Changing a nanobody against a Fluviicola DUF3606 domain-containing protein

Target, a DUF3606 domain-containing protein from Fluviicola: MIHDQINKPRVDIHSKTNISYWSSELKCSEEELLYCISKVGSSVIAIESYLHMNKSLLQVWSTRNIAI

Starting nanobody, numbered sequentially rather than by an antibody scheme: EVQLLESGGGLVQAGDSLRLSCAASGRDLDDLILGWFRQAPGKEREFVAAIVWFLGRTYYADSVKGRFTISRDNAKNTVYLQMNSLKPEDTAIYYCAAADILRASPFARPSGVDYWGQGTQVTVSS

In silico complex, binder last:
Amino acid sequence: MIHDQINKPRVDIHSKTNISYWSSELKCSEEELLYCISKVGSSVIAIESYLHMNKSLLQVWSTRNIAI
Amino acid sequence: EVQLLESGGGLVQAGDSLRLSCAASGRDLDDLILGWFRQAPGKEREFVAAIVWFLGRTYYADSVKGRFTISRDNAKNTVYLQMNSLKPEDTAIYYCAAADILRASPFARPSGVDYWGQGTQVTVSS
Repeated sequence: MIHDQINKPRVDIHSKTNISYWSSELKCSEEELLYCISKVGSSVIAIESYLHMNKSLLQVWSTRNIAI
Repeated sequence: EVQLLESGGGLVQAGDSLRLSCAASGRDLDDLILGWFRQAPGKEREFVAAIVWFLGRTYYADSVKGRFTISRDNAKNTVYLQMNSLKPEDTAIYYCAAADILRASPFARPSGVDYWGQGTQVTVSS
């Protein structure tokens, strides 16, 4: 039995309501959400991981001085 | 491969404004974080500001918040750093930087930077 159906929500790109809901939940614009989907697909987990990678890279930049 | 070309540096007086430009070429920028670091003589290169190209989200070092603004021009593939209320402490070589979020390599590098520009000097006299 595949367990991932219960815990793997997807954004329905053909539903304006679904796009609005997930853009609000993920704290991004609808344009940003559609861009993420074009890069990593419609899985909410994949979209969250992509946004987390952006945040993690910026944390590396913001917390480091680069050695000379 | 990405090429970054900075311009707009110069000598200004304390309290003045200056705008730096970083023209990016060689590939689509949608998957990049672009930004600015600076290095004063004898100091480590430090983060100044970043923008996530396709999201438009911006981030700033505490030392420049409220004075500097990073922005982009999609048509020109250019990132700008507007520097207002400049202080002598802002004197440095300013480097444009970029990282590709979709490649695993940014987290394998100590700097988290994939591409550097050659730098542009900003000197703020009192």

All structures and outcomes here are computed predictions, and none has been checked by experiment.

1. The first mutant changes the binder's valine 52 to lysine and glycine 112 to histidine. In the starting design, its parent, Val52 in CDR2 touches target Asn54, and the backbone of Gly112 in CDR3 hydrogen-bonds to target Trp61. The result is a predicted loss. The mutant cannot be placed reliably on the target, perhaps because both new side chains need more room than these sites offer.

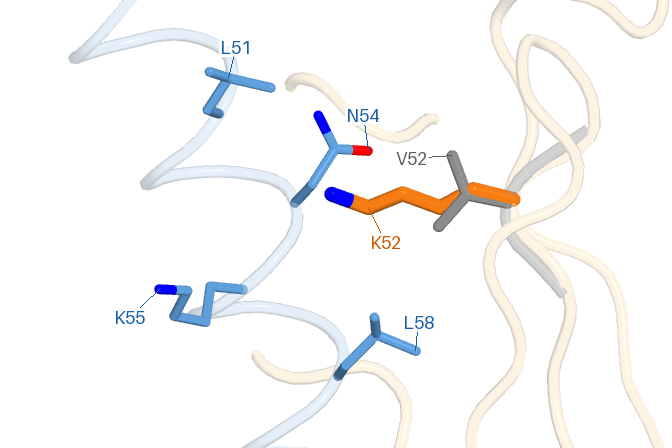
Valine 52 (old, gray) to lysine (new, orange), overlaid on the parent's pose, with target Leu51, Asn54, Lys55 and Leu58 in blue. The close-ups each come from a single predicted structure, whose polar contacts are dashed; a bond that most other predictions lack is treated as absent in the text.

2. Next, the binder changes phenylalanine 54 to valine in CDR2, and leucine 102 to tyrosine and proline 106 to methionine in CDR3. The old residues rest against target Tyr35, Tyr50 and Leu57, respectively. The modelled interface deteriorates. No dependable arrangement of the complex emerges, so contacts cannot show which change is responsible.

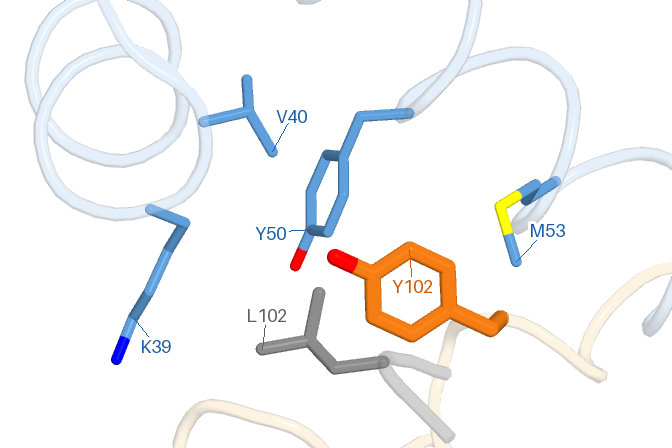
Leucine 102 to tyrosine, overlaid on the parent's pose, with target Lys39, Val40, Tyr50 and Met53.

3. Two CDR3 neighbours change, serine 111 to proline and glycine 112 to serine. Ser111 lies against target Ile66, beside the backbone bond from Gly112 to target Trp61. The pair is predicted to be harmful. Its binding position is uncertain, but both changes restrict backbone angles, which may keep the loop from following the target's surface.

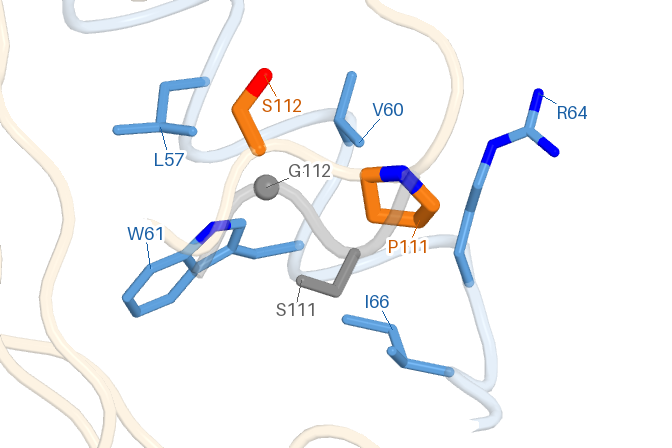
Serine 111 to proline and glycine 112 to serine, with target Trp61, Arg64 and Ile66.

4. In CDR1, the changes are isoleucine 33 to valine and glycine 35 to aspartate. Ile33 contacts target Leu57, Leu58 and Trp61, while Gly35 just grazes that tryptophan. This gives a predicted loss, and the starting design remains the parent. No convincing complex is found. Plausibly, valine covers less of this hydrophobic patch, while aspartate brings a charge that is costly to bury.

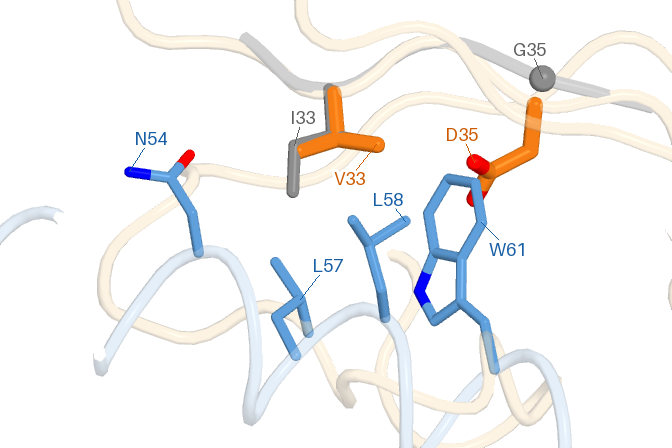
Isoleucine 33 to valine and glycine 35 to aspartate, overlaid on the parent's pose, with target Leu57, Leu58 and Trp61.

5. This mutant combines valine 52 to serine in CDR2 with isoleucine 101 to phenylalanine in CDR3. Both old residues touch target Asn54, and Ile101 also meets target Met53. A large predicted gain makes this the new parent. Ser52 now hydrogen-bonds to target Asn54, and Phe101 spreads across target Tyr50, Met53, Asn54 and Leu57. Binder Leu55 also trades its contact with target Glu32 for one with Asn54. A small hydroxyl probably suits the asparagine's amide, while a broad ring covers more of the helical surface, though their contributions cannot be separated.

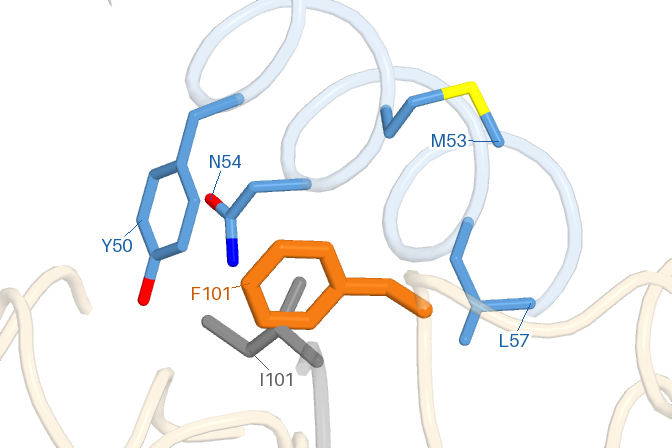
Isoleucine 101 to phenylalanine, with target Tyr50, Met53, Asn54 and Leu57.

6. The binder now changes leucine 55 to methionine and glycine 112 to alanine. Leu55 in CDR2 sits against target Tyr50, Leu51 and Asn54, and Gly112 bonds to target Trp61. The modelled interface deteriorates sharply. Met55 reaches target Glu32 but leaves Asn54. Ala112 keeps its bond, yet framework Arg45 loses its backbone pairing with target Ile66, and framework Glu44 leaves target Ile66 and Ala67. Even an added methyl may displace the target's strand, although the methionine could also contribute.

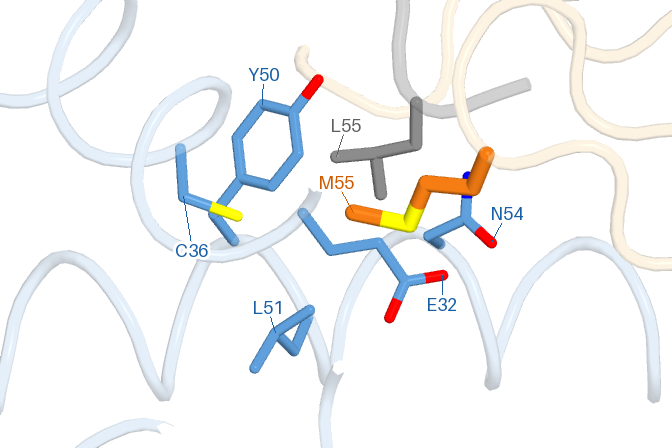
Leucine 55 to methionine, with target Glu32, Tyr50, Leu51 and Asn54.

7. In CDR3, phenylalanine 101 to leucine accompanies serine 111 to asparagine. The ring covers target Tyr50, Met53, Asn54 and Leu57, and the serine touches target Ile66. The combination is predicted to be very harmful, with no trustworthy placement on the target. Leucine may be a poor substitute for a flat aromatic face, and asparagine may crowd the isoleucine.

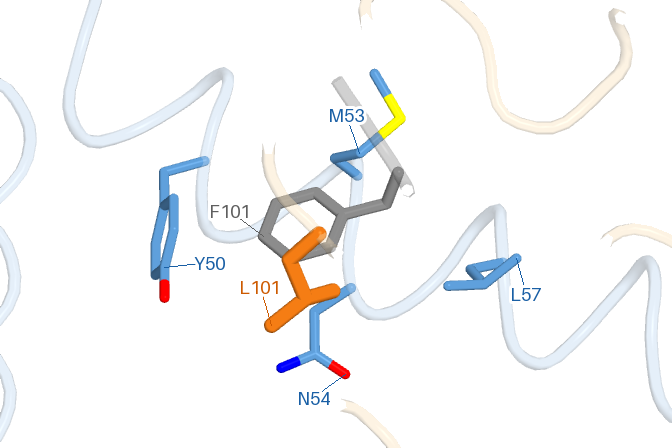
Phenylalanine 101 to leucine, with target Tyr50, Met53, Asn54 and Leu57.

8. The next changes are serine 52 to threonine and phenylalanine 54 to tyrosine, both in CDR2. Ser52 hydrogen-bonds to target Asn54, while Phe54 leans on target Tyr35 and Lys39. A large predicted loss follows, and the binding geometry is unresolved. Each change adds just one heavy atom. Threonine's branch might hinder the hydrogen bond, but there are no reliable contacts to explain so large an effect.

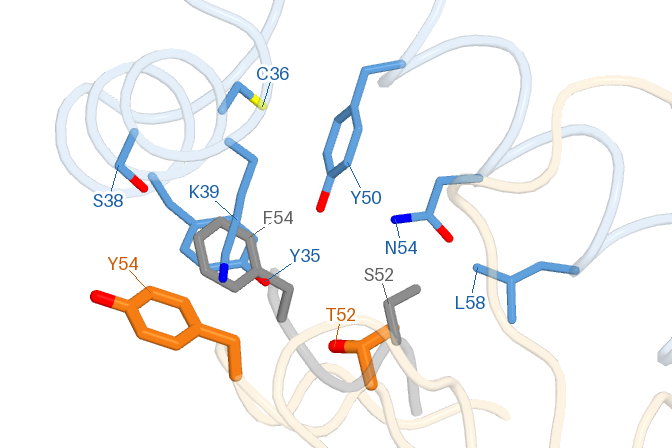
Phenylalanine 54 to tyrosine and serine 52 to threonine, with target Tyr35, Lys39 and Asn54.

9. Three CDR2 positions change: phenylalanine 54 to arginine, arginine 57 to asparagine and tyrosine 59 to lysine. Phe54 touches target Tyr35 and Lys39, Arg57 forms a salt bridge with target Glu32, and Tyr59 rests on target Leu58. The modelled interface improves, and all three are carried forward. Arg54 retains the contact with target Tyr35, and Asn57 hydrogen-bonds to target Asn54. Lys59 lies along target Leu58 and Ser62 and bonds to Gln59. Elsewhere, binder Asp31 gains a hydrogen bond to target Tyr50, and binder Asp30 exchanges a salt bridge with target Lys39 for contact with Tyr35. The new hydrogen bonds may together outweigh the lost charge pairs.

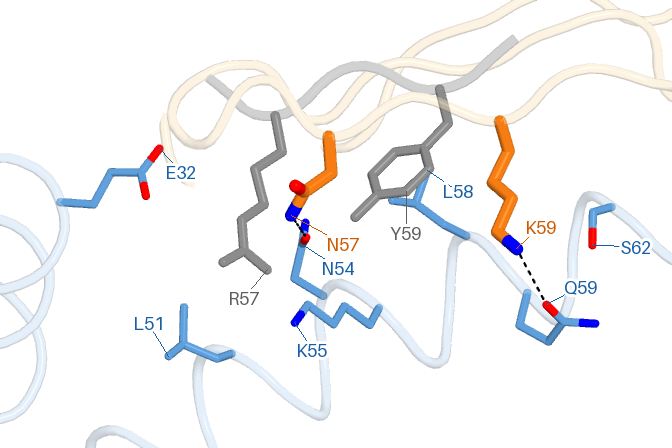
Arginine 57 to asparagine and tyrosine 59 to lysine, with target Glu32, Asn54, Leu58, Gln59 and Ser62.

10. Glycine 56 to serine in CDR2 is paired with proline 110 to glycine in CDR3. Gly56 has no persistent partner, and the Pro110 backbone bonds to target Arg64. The pair is predicted to be helpful, and this mutant becomes the parent. Ser56 hydrogen-bonds to target Glu32 through both backbone and side chain, while binder Asn57 settles against target Lys55 and Leu58. Gly110 preserves the existing backbone bond. Engaging the glutamate is a likely benefit, though extra freedom in CDR3 could matter too.

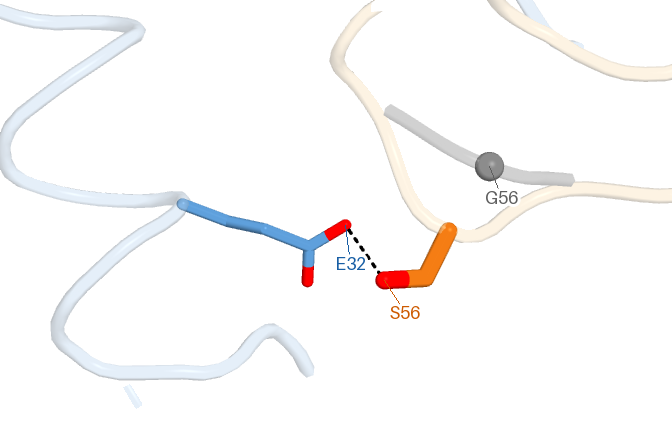
Glycine 56 to serine, with target Glu32.

11. This mutant changes phenylalanine 101 to glutamine and proline 106 to glycine in CDR3. Phe101 spans target Tyr50, Met53, Asn54 and Leu57, and Pro106 meets target Leu57 and Val60. The predicted loss is large, and no clear binding mode remains. Both changes remove nonpolar surface facing target Leu57, and glycine probably loosens the loop as well.

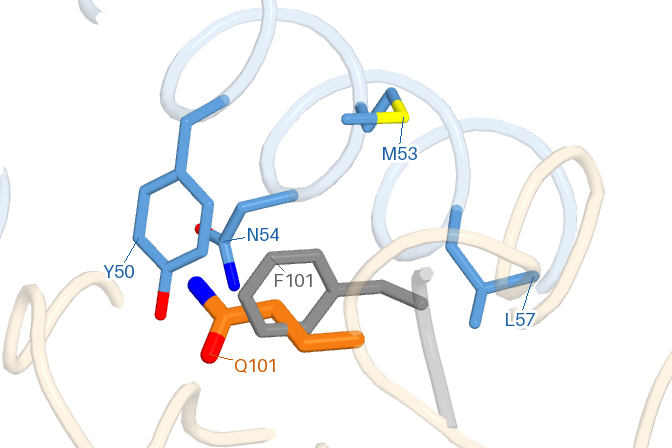
Phenylalanine 101 to glutamine, overlaid on the parent's pose, with target Tyr50, Met53, Asn54 and Leu57.

12. Each CDR takes one change: isoleucine 33 to threonine, leucine 55 to valine and leucine 102 to tyrosine. Ile33 touches target Leu57, Leu58 and Trp61; Leu55 touches target Glu32, Tyr35, Tyr50, Leu51 and Asn54; Leu102 touches target Tyr50 and Met53. The modelled interface deteriorates markedly. Thr33 loses target Leu58, Val55 makes only glancing contact, and Tyr102 exchanges target Met53 for Val40. The shorter side chains at 33 and 55 probably leave hydrophobic surface poorly covered.

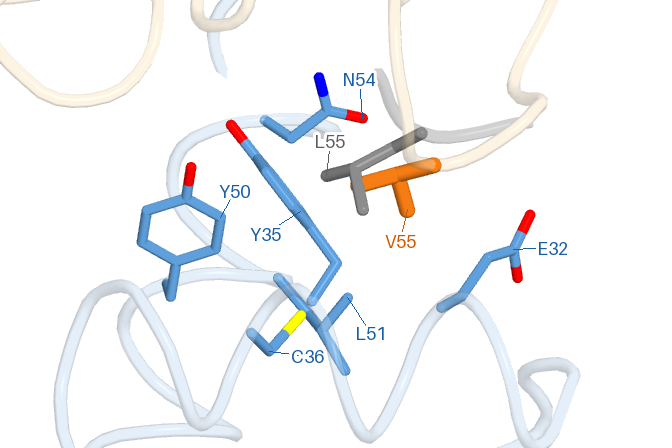
Leucine 55 to valine, with target Glu32, Tyr35, Tyr50, Leu51 and Asn54.

13. Here the binder changes serine 56 to methionine and alanine 97 to leucine. Ser56 bonds to target Glu32, and Ala97, at the base of CDR3, touches target Trp61. Together they are predicted to be harmful. Met56 scarcely reaches the glutamate. Leu97 still meets the tryptophan, while framework Trp116 shifts from target Ile66 to Ile68. Losing the serine's hydrogen bonds is a likely cost, possibly compounded by the leucine's bulk.

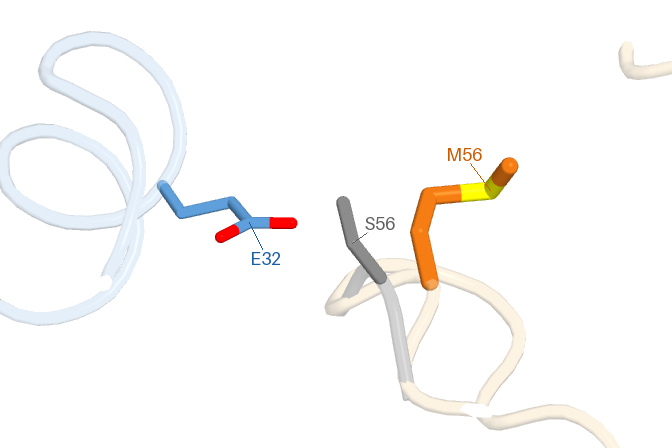
Serine 56 to methionine, with target Glu32.

14. In CDR2, arginine 54 to glycine comes with lysine 59 to tyrosine, the starting residue there. Arg54 contacts target Tyr35, while Lys59 touches target Leu58 and Ser62 and bonds to Gln59. The outcome is a predicted loss. Gly54 hardly meets target Tyr35, and Tyr59 keeps only target Leu58. Binder Ser56 also loses its side-chain bond and Asn57 its packing, which suggests that residues in this loop help position one another.

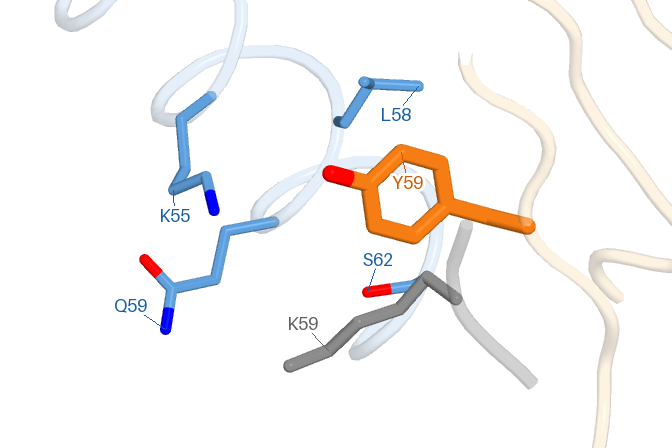
Lysine 59 to tyrosine, with target Lys55, Leu58, Gln59 and Ser62.

15. The CDR3 changes are serine 111 to aspartate and valine 113 to tryptophan. The old side chains rest on target Ile66 and Trp61, respectively. A steep predicted loss results. Asp111 only brushes the target. Trp113 still contacts target Trp61, but framework Phe37 no longer does, and binder Ile33 loses target Leu57. The larger ring seems to disturb the existing packing, while a carboxylate is probably a poor neighbour for isoleucine.

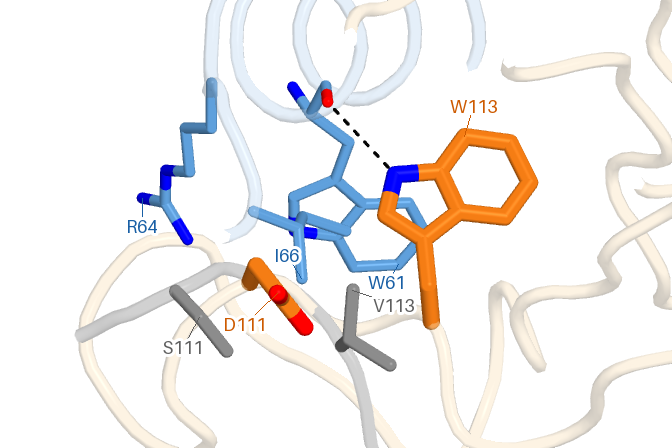
Serine 111 to aspartate and valine 113 to tryptophan, with target Trp61, Arg64 and Ile66.

16. Leucine 34 to histidine in CDR1 is combined with proline 106 to glycine in CDR3. Leu34 has only marginal contact with target Trp61, whereas Pro106 lies against target Leu57 and Val60. The changes are predicted to be strongly harmful, and the complex is poorly defined. Histidine may disturb the nanobody's own packing, though both mutants carrying Gly106 fare badly, so the missing proline is also suspect.

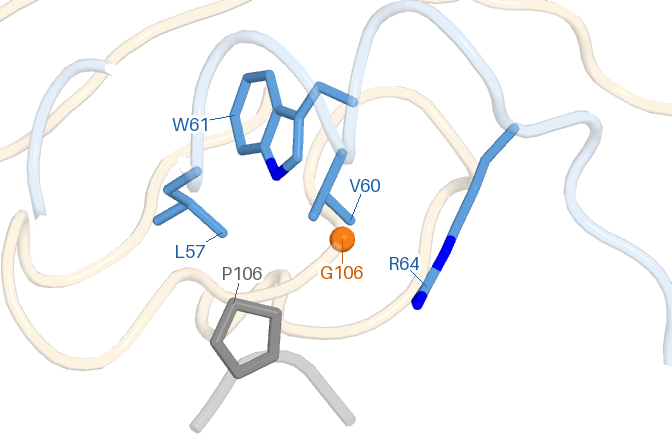
Proline 106 to glycine, overlaid on the parent's pose, with target Leu57, Val60, Trp61 and Arg64.

17. Adjacent CDR3 residues change, phenylalanine 101 to asparagine and leucine 102 to glycine. Both old residues cover target Tyr50 and Met53, with Phe101 extending to target Asn54 and Leu57. The modelled interface deteriorates greatly. Asn101 hydrogen-bonds to the backbone and side chain of target Asn54, but the other packing partners are lost, and Gly102 has no lasting contact. The new bonds apparently cannot repay the lost hydrophobic burial.

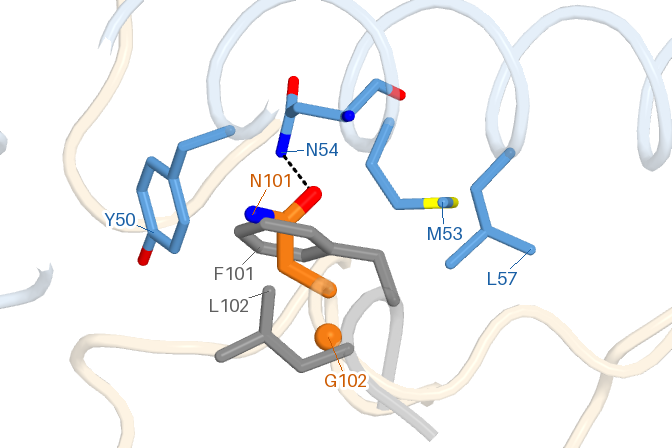
Phenylalanine 101 to asparagine and leucine 102 to glycine, with target Tyr50, Met53, Asn54 and Leu57.

18. The binder changes glycine 112 to histidine and valine 113 to tyrosine. Both old residues engage target Trp61, the glycine by a backbone bond and the valine by packing. This brings a large predicted loss, and the parent stays. No credible docking emerges, possibly because the two rings cannot fit beside the tryptophan.

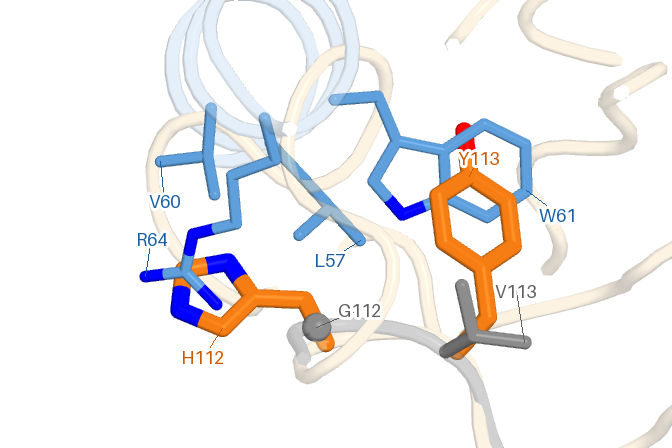
Glycine 112 to histidine and valine 113 to tyrosine, overlaid on the parent's pose, with target Leu57, Val60, Trp61 and Arg64.

The best design is mutant 10, which also carries the changes from mutants 5 and 9. It shows a large predicted gain over the start, and its interface is modelled with moderate confidence.

Final nanobody: EVQLLESGGGLVQAGDSLRLSCAASGRDLDDLILGWFRQAPGKEREFVAAISWRLSNTKYADSVKGRFTISRDNAKNTVYLQMNSLKPEDTAIYYCAAADFLRASPFARGSGVDYWGQGTQVTVSS

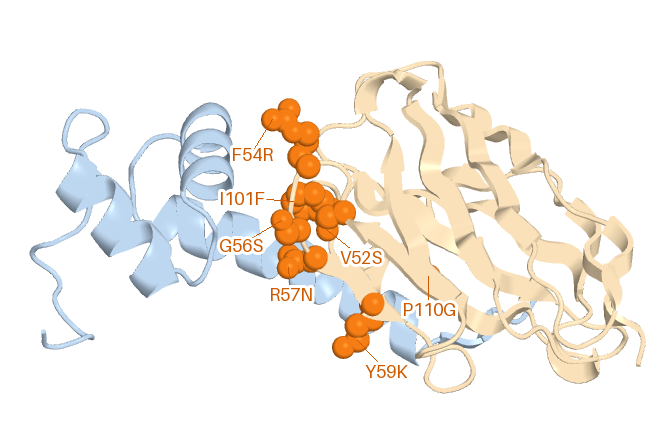
The final complex, with the target pale blue, the binder pale orange and side chains that differ from the start as orange spheres.

The predictions favor a binder that surrounds target Trp61 with nonpolar side chains, here Ile33, Phe37, Phe47, Ala50, Ala97, Ala99 and Val113. Backbone bonds from binder Arg45, Gly110 and Gly112 hold that tryptophan and the following strand. Along the target's helical surface from Tyr50 to Val60, the favored binder has an aromatic ring at 101, leucines at 55 and 102, and proline at 106. Its CDR2 supplies polar partners: Ser52 and Asn57 for target Asn54, Ser56 for target Glu32, and Lys59 for target Gln59.

The predictions disfavor added bulk at binder positions 111 to 113, smaller or polar replacements at 33 and 101, and shortening Leu55. Because every mutant combines changes, these preferences are inferred from groups. Overall, the favored designs add hydrogen bonds around the hydrophobic contacts while keeping that surface covered.